A helical minibinder against an HxlR-type helix-turn-helix protein

The starting design was a 92-residue, three-helix minibinder set against an HTH hxlR-type domain-containing protein from Candidatus Saccharibacteria. All structures and binding effects were computed, not measured.

Target sequence: MSMCDSFKNDPKFKEALRVVGDFWTLRIIAALENEDLRFCGIERALTDSNPATLTNRLKKLEEHKIVARREDNGDTVYTLTRHGAALLPIVQQVHQFTQEV

Starting design: SDEAEELMKMFADLVNEAKEKVREQKDLKKLEKARKRVENLLEHIADQIKEVEKDIKDDDDRAVLGILNDMYMKVEELLDVVEEQIEKIKNS

This is the structural model for those sequences.
């Protein structure tokens, strides 16, 4: 196994790529940019998602303090943290730039 | 922190991909549009830096400020590449 292949398969490297440059992560951020959403609301905004994938993405965003959750009358509501709101639109804009230039 | 380092590594890789795409672009109108988009992004980052600086509450805010400054520097590098490519096309 080449060193390049070993690096690409490193779980930490793959996880970091999925958090910052992951298409699903950028779509979750866009959904939360203007409103807090319950899990079902995020799922509807991401029409091609499945519950397991979305749950894993939200958990990782929460671990990195990009997304927070709170309880609202027995329902879990997700919100973009002030840090997520400050940082991730910048990442999204560079990603969009790369695709359109 | 490890989280900040991961974010900046991934951001730097994304910016490097953007630079490579700019170097492949030959359409001057698209390059002029790209320059304006990068300039607008720099203004946005500068505005975010100012907002965080106004109300630093904890070490996470300080870390975010550091990340924003590093992002600004990386996007400045992208602007330089766009301007270099524009000059290259004008002189070809």
């Amino acid at each position: 196994m080449s060193m390049c292949d070993s690096f690409k398969n490193d779980p930490k490297f793959k996880e970091a790529l999925r958090v910052v440059g992951d298409f699903w992560t950028l779509r979750i951020i866009a959904a939360l940019e203007n409103e807090d959403l319950r899990f079902c609301g995020i799922e509807r905004a991401l029409t091609d998602s499945n519950p397991a994938t979305l749950t894993n993405r939200l958990k990782k965003l929460e671990e990195h303090k990009i997304v927070a959750r709170r309880e609202d009358n027995g329902d879990t509501v997700y919100t973009l943290t002030r840090h997520g709101a400050a940082l991730l639109p910048i990442v999204q804009q560079v990603h969009q730039f790369t695709q359109e230039v | 922190s490890d989280e900040a380092e991961e974010l900046m590594k991934m951001f730097a890789d994304l910016v490097n991909e953007a630079k490579e795409k700019v170097r492949e672009q030959k359409d001057l109108k698209k390059l002029e549009k790209a320059r304006k988009r990068v300039e607008n992004l720099l203004e946005h980052i500068a505005d975010q830096i100012k907002e965080v600086e106004k109300d630093i509450k904890d070490d996470d805010d300080r870390a975010v400020l550091g990340i924003l400054n590093d992002m600004y520097m990386k996007v400045e590098e992208l602007l330089d590449v766009v301007e270099e490519q524009i000059e290259k096309i004008k002189n070809s």

The binder lay across a largely nonpolar helical surface. Its Phe11 rested on target Ile90, Val91 and Val94, its third helix covered target Leu87, and all three helices gathered around target Phe97. Salt bridges reached target Lys65, Arg82 and Glu100. Each trial began from the best design so far, and only improvements were carried forward. Residues below are the binder's unless assigned to the target.

1. With glutamate 3 changed to leucine, methionine 10 to glutamate and valine 52 to tyrosine, the binder was predicted to bind more strongly. Leu3 kept target His64 and added Leu61. Unlike the methionine, Glu10 engaged the target, hydrogen bonding to its Thr25 side chain and the backbone of Thr25 and Leu26. These lie at the start of a helix, where free amide groups suit a carboxylate. Tyr52 newly lay against target Arg82, His83 and Ala86, hydrogen bonding to the histidine. Any of the three may have helped, and all were kept.

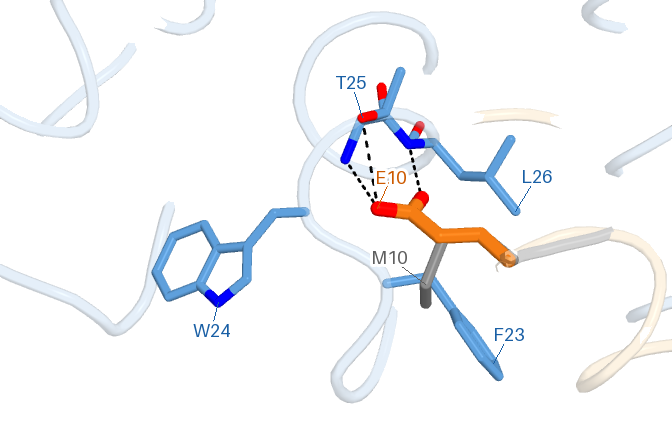
Methionine 10 (gray) to glutamate (orange), with target Phe23, Trp24, Thr25 and Leu26 (blue). Dashes in these pictures mark polar contacts in a single prediction; the text follows the consensus of the predictions, so the two can differ.

2. Once leucine 3 to lysine and alanine 34 to tryptophan were introduced, the design became a weaker binder in the model. Lys3 traded nonpolar contact with target Leu61 for a hydrogen bond to the target's Glu63 backbone. Trp34 stayed on target Phe97 and reached Glu100, while Glu10 lost its bond to the target's Thr25 side chain. The new contacts apparently did not repay the losses.

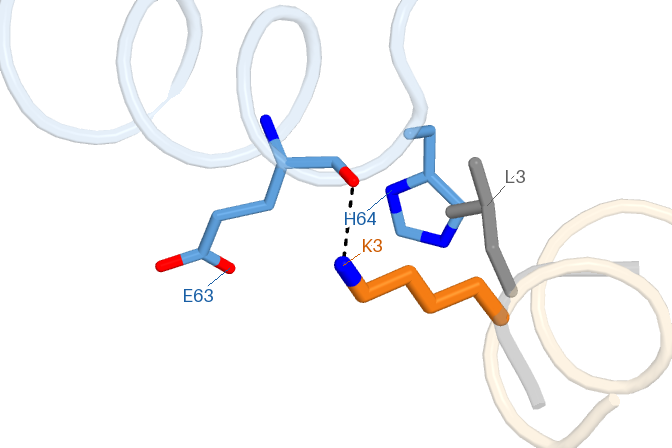
Leucine 3 to lysine, with target Glu63 and His64.

3. The variant carrying glutamate 17 to tyrosine and valine 75 to arginine lost a great deal of predicted affinity. Both positions had only grazed the target; Tyr17 now met its Val20 and Thr98, and Arg75 its Val94. Phe11 slipped from target Val91, and Leu68 from target Leu87. A charge pressed against this nonpolar patch was one plausible cause.

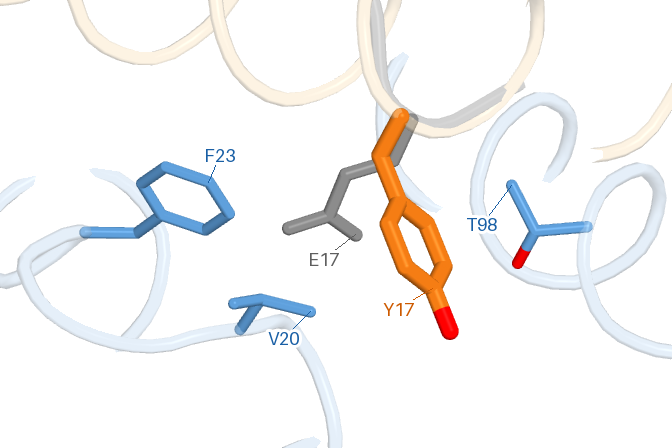
Glutamate 17 to tyrosine, with target Val20, Phe23 and Thr98.

4. When glutamate 10 was changed to glutamine and phenylalanine 11 to lysine, computed binding went down. Neither new residue held a steady contact, and the binder shifted. Glutamine lacks the charge that suits a helix start, and lysine poorly matches target Ile90, Val91 and Val94, so either could have been responsible.

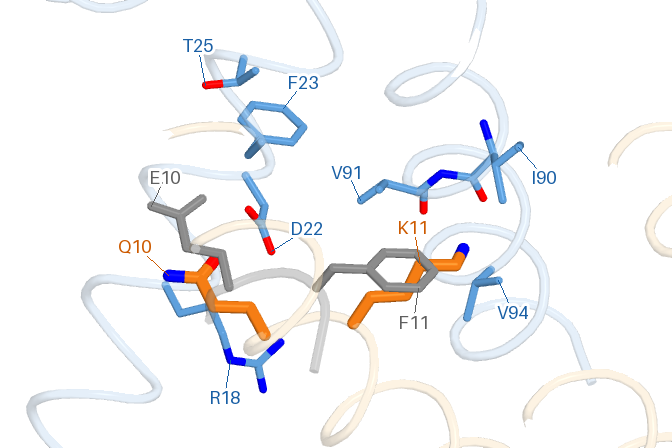
Glutamate 10 to glutamine and phenylalanine 11 to lysine, with target Phe23, Thr25, Ile90, Val91 and Val94.

5. With glutamate 10 changed to alanine, isoleucine 67 to glutamine and leucine 68 to alanine, the binder was predicted to bind far less strongly. Ala10 still touched target Phe23 and Leu26, but the hydrogen bonds were gone. Ala68 scarcely reached target Leu87, which the leucine had covered, and position 67 remained marginal. The polar and nonpolar losses probably added together.

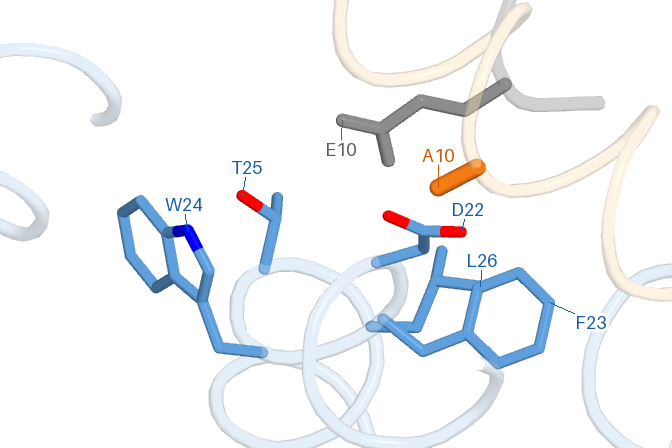
Glutamate 10 to alanine, with target Phe23, Thr25 and Leu26.

6. Once aspartate 2 to glutamine, glutamate 10 to alanine and glutamine 48 to tryptophan were introduced, the design became a weaker predicted binder. Position 2 stayed out of the interface, and Ala10 held none of the glutamate's contacts. Trp48 settled on target Ala85 and Ala86, where glutamine had hardly reached, but this seemingly could not compensate.

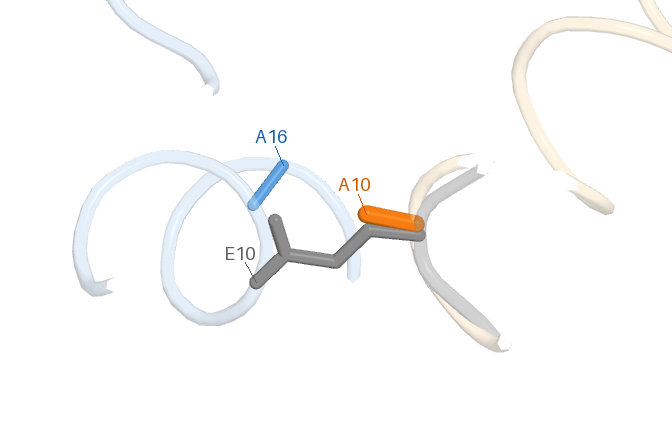
Glutamate 10 to alanine, with target Ala16.

7. The variant with glutamate 10 to methionine and phenylalanine 11 to arginine lost modelled affinity. Met10 gave up the hydrogen bonds and only brushed target Asp22, while Arg11 left the nonpolar patch. As in trial 4, two likely anchors went together, so their costs could not be separated.

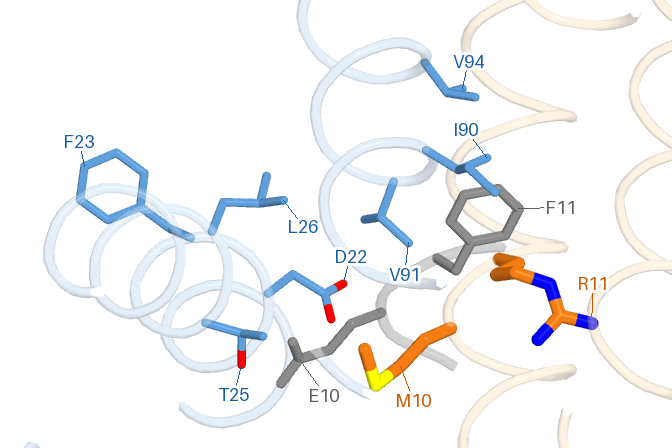
Glutamate 10 to methionine and phenylalanine 11 to arginine, with target Asp22, Thr25, Ile90 and Val94.

8. On changing leucine 3 to tyrosine, tyrosine 52 to leucine and aspartate 61 to threonine, predicted binding fell. Tyr3 retained the leucine's partners and added target Ile66. Leu52, however, lost the hydrogen bond to target His83 and most of the ring's packing, and Thr61 kept its bond to that histidine but lacked the salt bridge to target Arg82. Those losses probably outweighed the added contact.

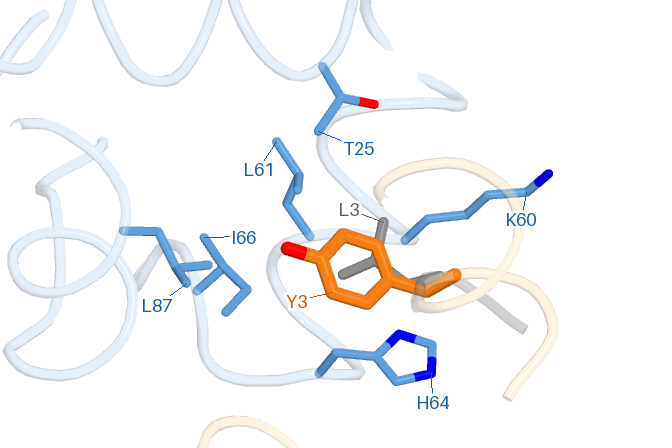
Leucine 3 to tyrosine, with target Leu61, His64 and Ile66.

9. With arginine 37 changed to asparagine, the binder was expected to bind about as strongly. The salt bridge to target Glu100 vanished and contact with target Phe97 dwindled, suggesting that neither mattered much from this position. Salt bridges open to water often contribute little. The substitution was not kept.

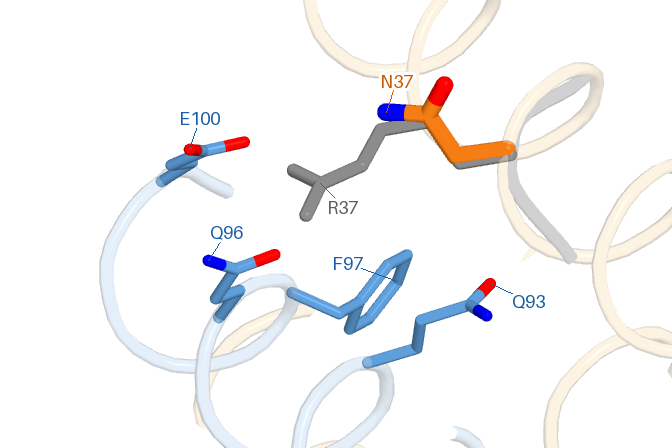
Arginine 37 to asparagine, with target Phe97 and Glu100.

10. Once glutamate 6 to methionine, glutamate 10 to arginine and valine 22 to proline were introduced, the modelled binder became weaker. Met6 lost already faint contacts. Arg10 formed a salt bridge with target Asp22 in place of the hydrogen bonds at the helix start. Pro22 let go of target Phe97 and Val101 and may also have disturbed the binder's first helix.

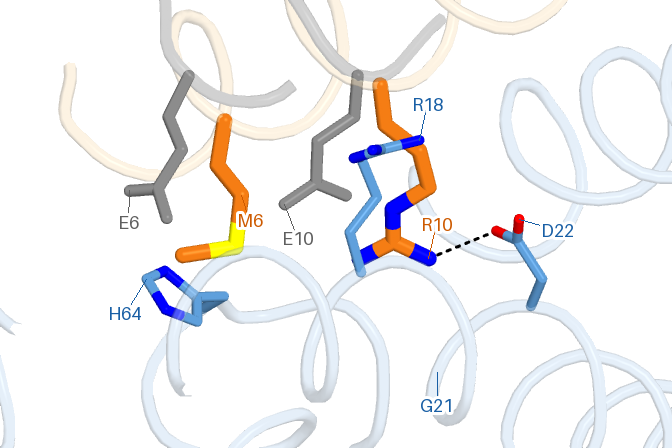
Glutamate 10 to arginine and glutamate 6 to methionine, with target Arg18, Asp22 and His64.

11. The variant bearing phenylalanine 11 to tyrosine and alanine 18 to proline suffered a large loss of predicted affinity. Tyr11 left the nonpolar patch, Pro18 left target Phe97, and the binder moved, with Leu3 and Leu7 also losing their partners. A hydroxyl is costly to bury and proline interrupts a helix; either might explain the displacement.

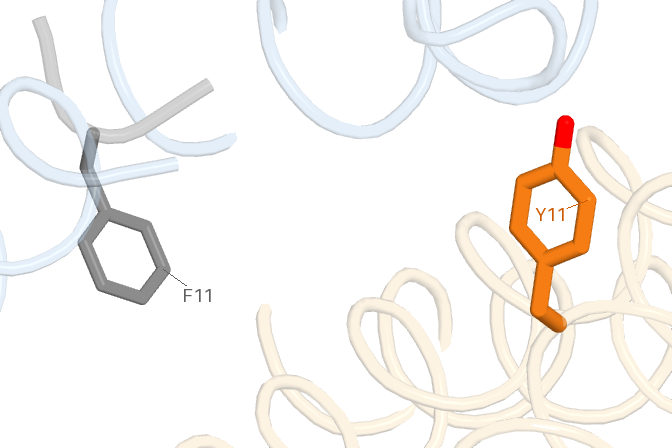
Phenylalanine 11 to tyrosine, with no target residue near enough to draw.

12. When leucine 41 was changed to histidine and leucine 68 to tyrosine, computed binding dropped. His41 exchanged packing on target Ile90 for hydrogen bonds to that residue's backbone and to target Gln93. Tyr68 spread from target Leu87 onto Ala86 and Ile90, while Tyr52 lost that alanine. Polar groups may have suited this greasy stretch less well than the leucines.

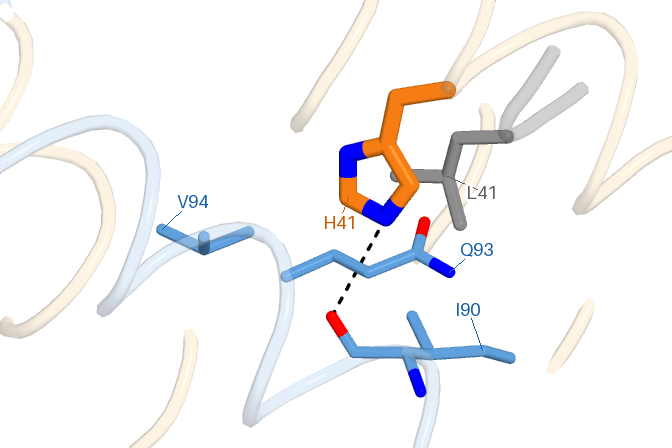
Leucine 41 to histidine, with target Ile90, Gln93 and Val94.

13. With glutamine 25 changed to threonine, the binder was predicted to bind more strongly, and became the best design so far. This loop residue only grazed target Val101 before and after, so the contacts did not explain the gain.

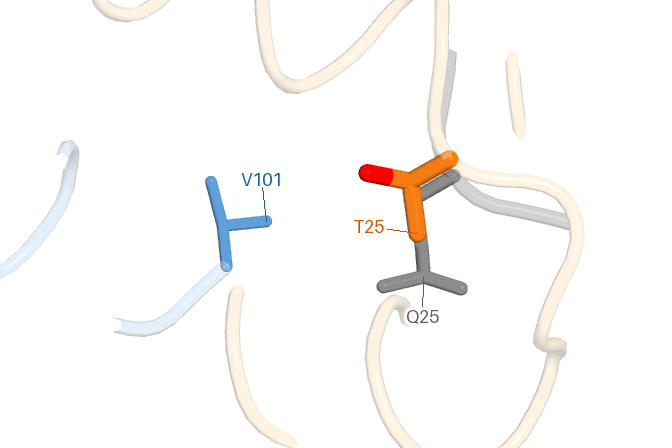
Glutamine 25 to threonine, with target Val101.

14. Once phenylalanine 11 to histidine was introduced, the design became a much weaker binder in the model. The smaller, more polar ring hardly reached target Ile90, Val91 and Val94, and Leu7 came away from target Thr25 and Leu26. This trial isolated position 11, and suggested that the patch needed a large, nonpolar partner.

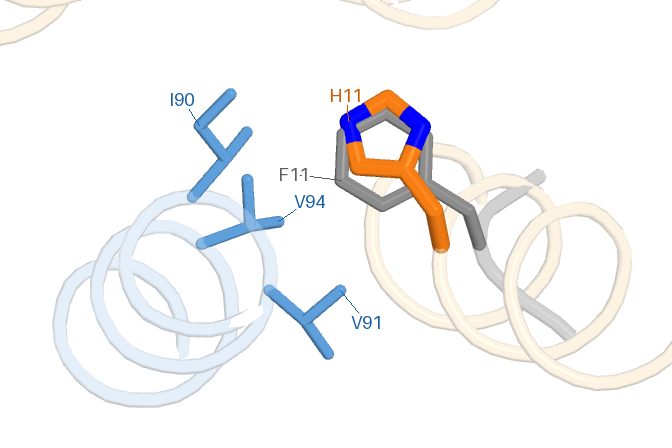
Phenylalanine 11 to histidine, with target Ile90, Val91 and Val94.

15. The variant with glutamate 17 to isoleucine and isoleucine 67 to leucine gained predicted affinity, and both substitutions were kept. Glu17 had by now rested on target Phe23; Ile17 lay instead on target Thr98, whose methyl group offers a nonpolar partner. Position 67 still only skimmed target Leu87. The contacts pointed toward position 17, but neither substitution was tested alone.

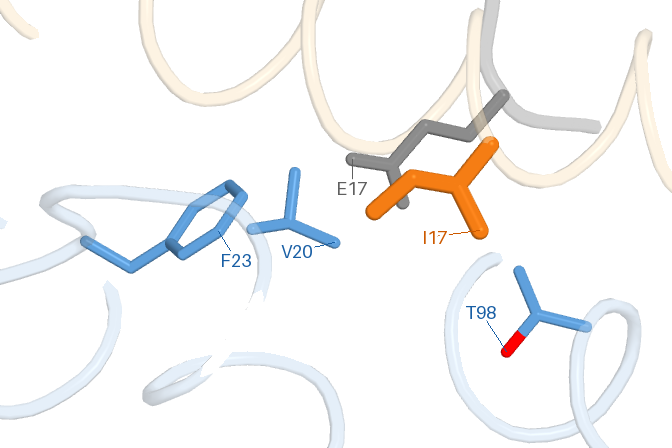
Glutamate 17 to isoleucine, with target Val20, Phe23 and Thr98.

16. On changing leucine 3 to isoleucine, alanine 18 to methionine and leucine 41 to tryptophan, predicted binding fell sharply. Ile3 lost target Lys60, Met18 added target Val94, and Trp41 kept target Ile90 and Gln93. Meanwhile Phe11 lost target Val91 and Val94, suggesting that the added bulk pushed it off its seat.

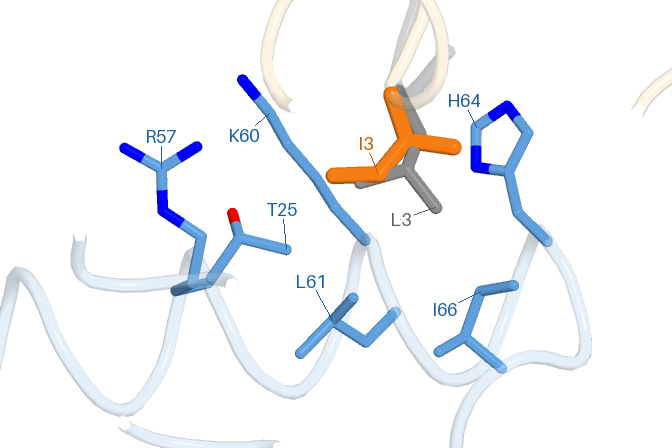
Leucine 3 to isoleucine, with target Lys60, Leu61 and His64.

17. With alanine 34 changed to glycine and tyrosine 52 to aspartate, the binder was predicted to bind less strongly. Gly34 lacked the methyl group that had met target Phe97, and Asp52 kept none of the tyrosine's hold on target His83 and Ala86. Glu10 also came near the like charge of target Asp22. Lost packing at either site could have contributed.

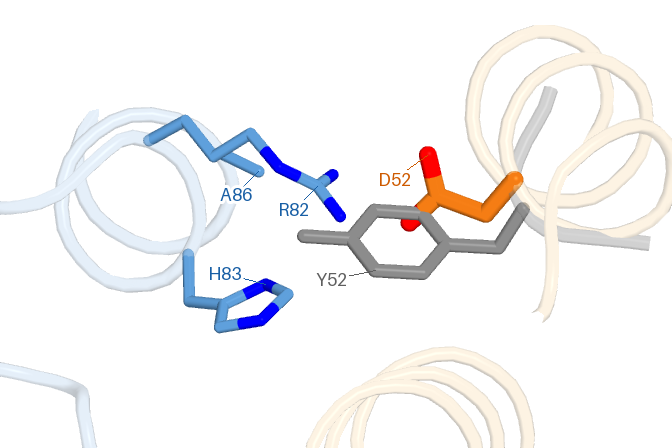
Tyrosine 52 to aspartate, with target Arg82, His83 and Ala86.

The best design overall came from trial 15. It carried Leu3, Glu10, Ile17, Thr25, Tyr52 and Leu67, and was predicted to bind far better than the start, with a confidently modelled interface.

Final design: SDLAEELMKEFADLVNIAKEKVRETKDLKKLEKARKRVENLLEHIADQIKEYEKDIKDDDDRAVLGLLNDMYMKVEELLDVVEEQIEKIKNS

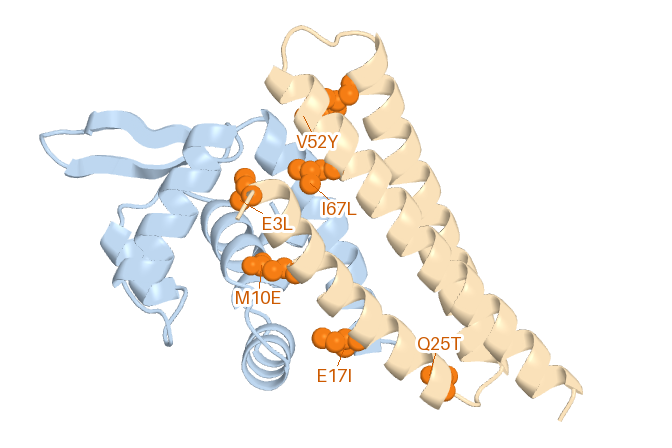
The final complex, with the target pale blue, the binder pale orange and the substituted side chains as orange spheres.

The predictions favored a nonpolar core flanked by well-placed hydrogen bonds. The clearest preference was for phenylalanine at position 11, against target Ile90, Val91 and Val94. Combined substitutions also supported glutamate at 10 for the helix start around target Thr25, tyrosine at 52 for target His83, leucines at 3, 41 and 68 for target Leu61, Ile90 and Leu87 respectively, and isoleucine at 17 for target Thr98. Small nonpolar residues at 18, 22 and 34 suited target Phe97. Threonine at 25 helped for no evident reason, whereas the salt bridge from position 37 was dispensable. The predictions disfavored designs that put polar or charged groups on the nonpolar patch, proline in the first helix, or extra bulk in the core, even when these brought new contacts.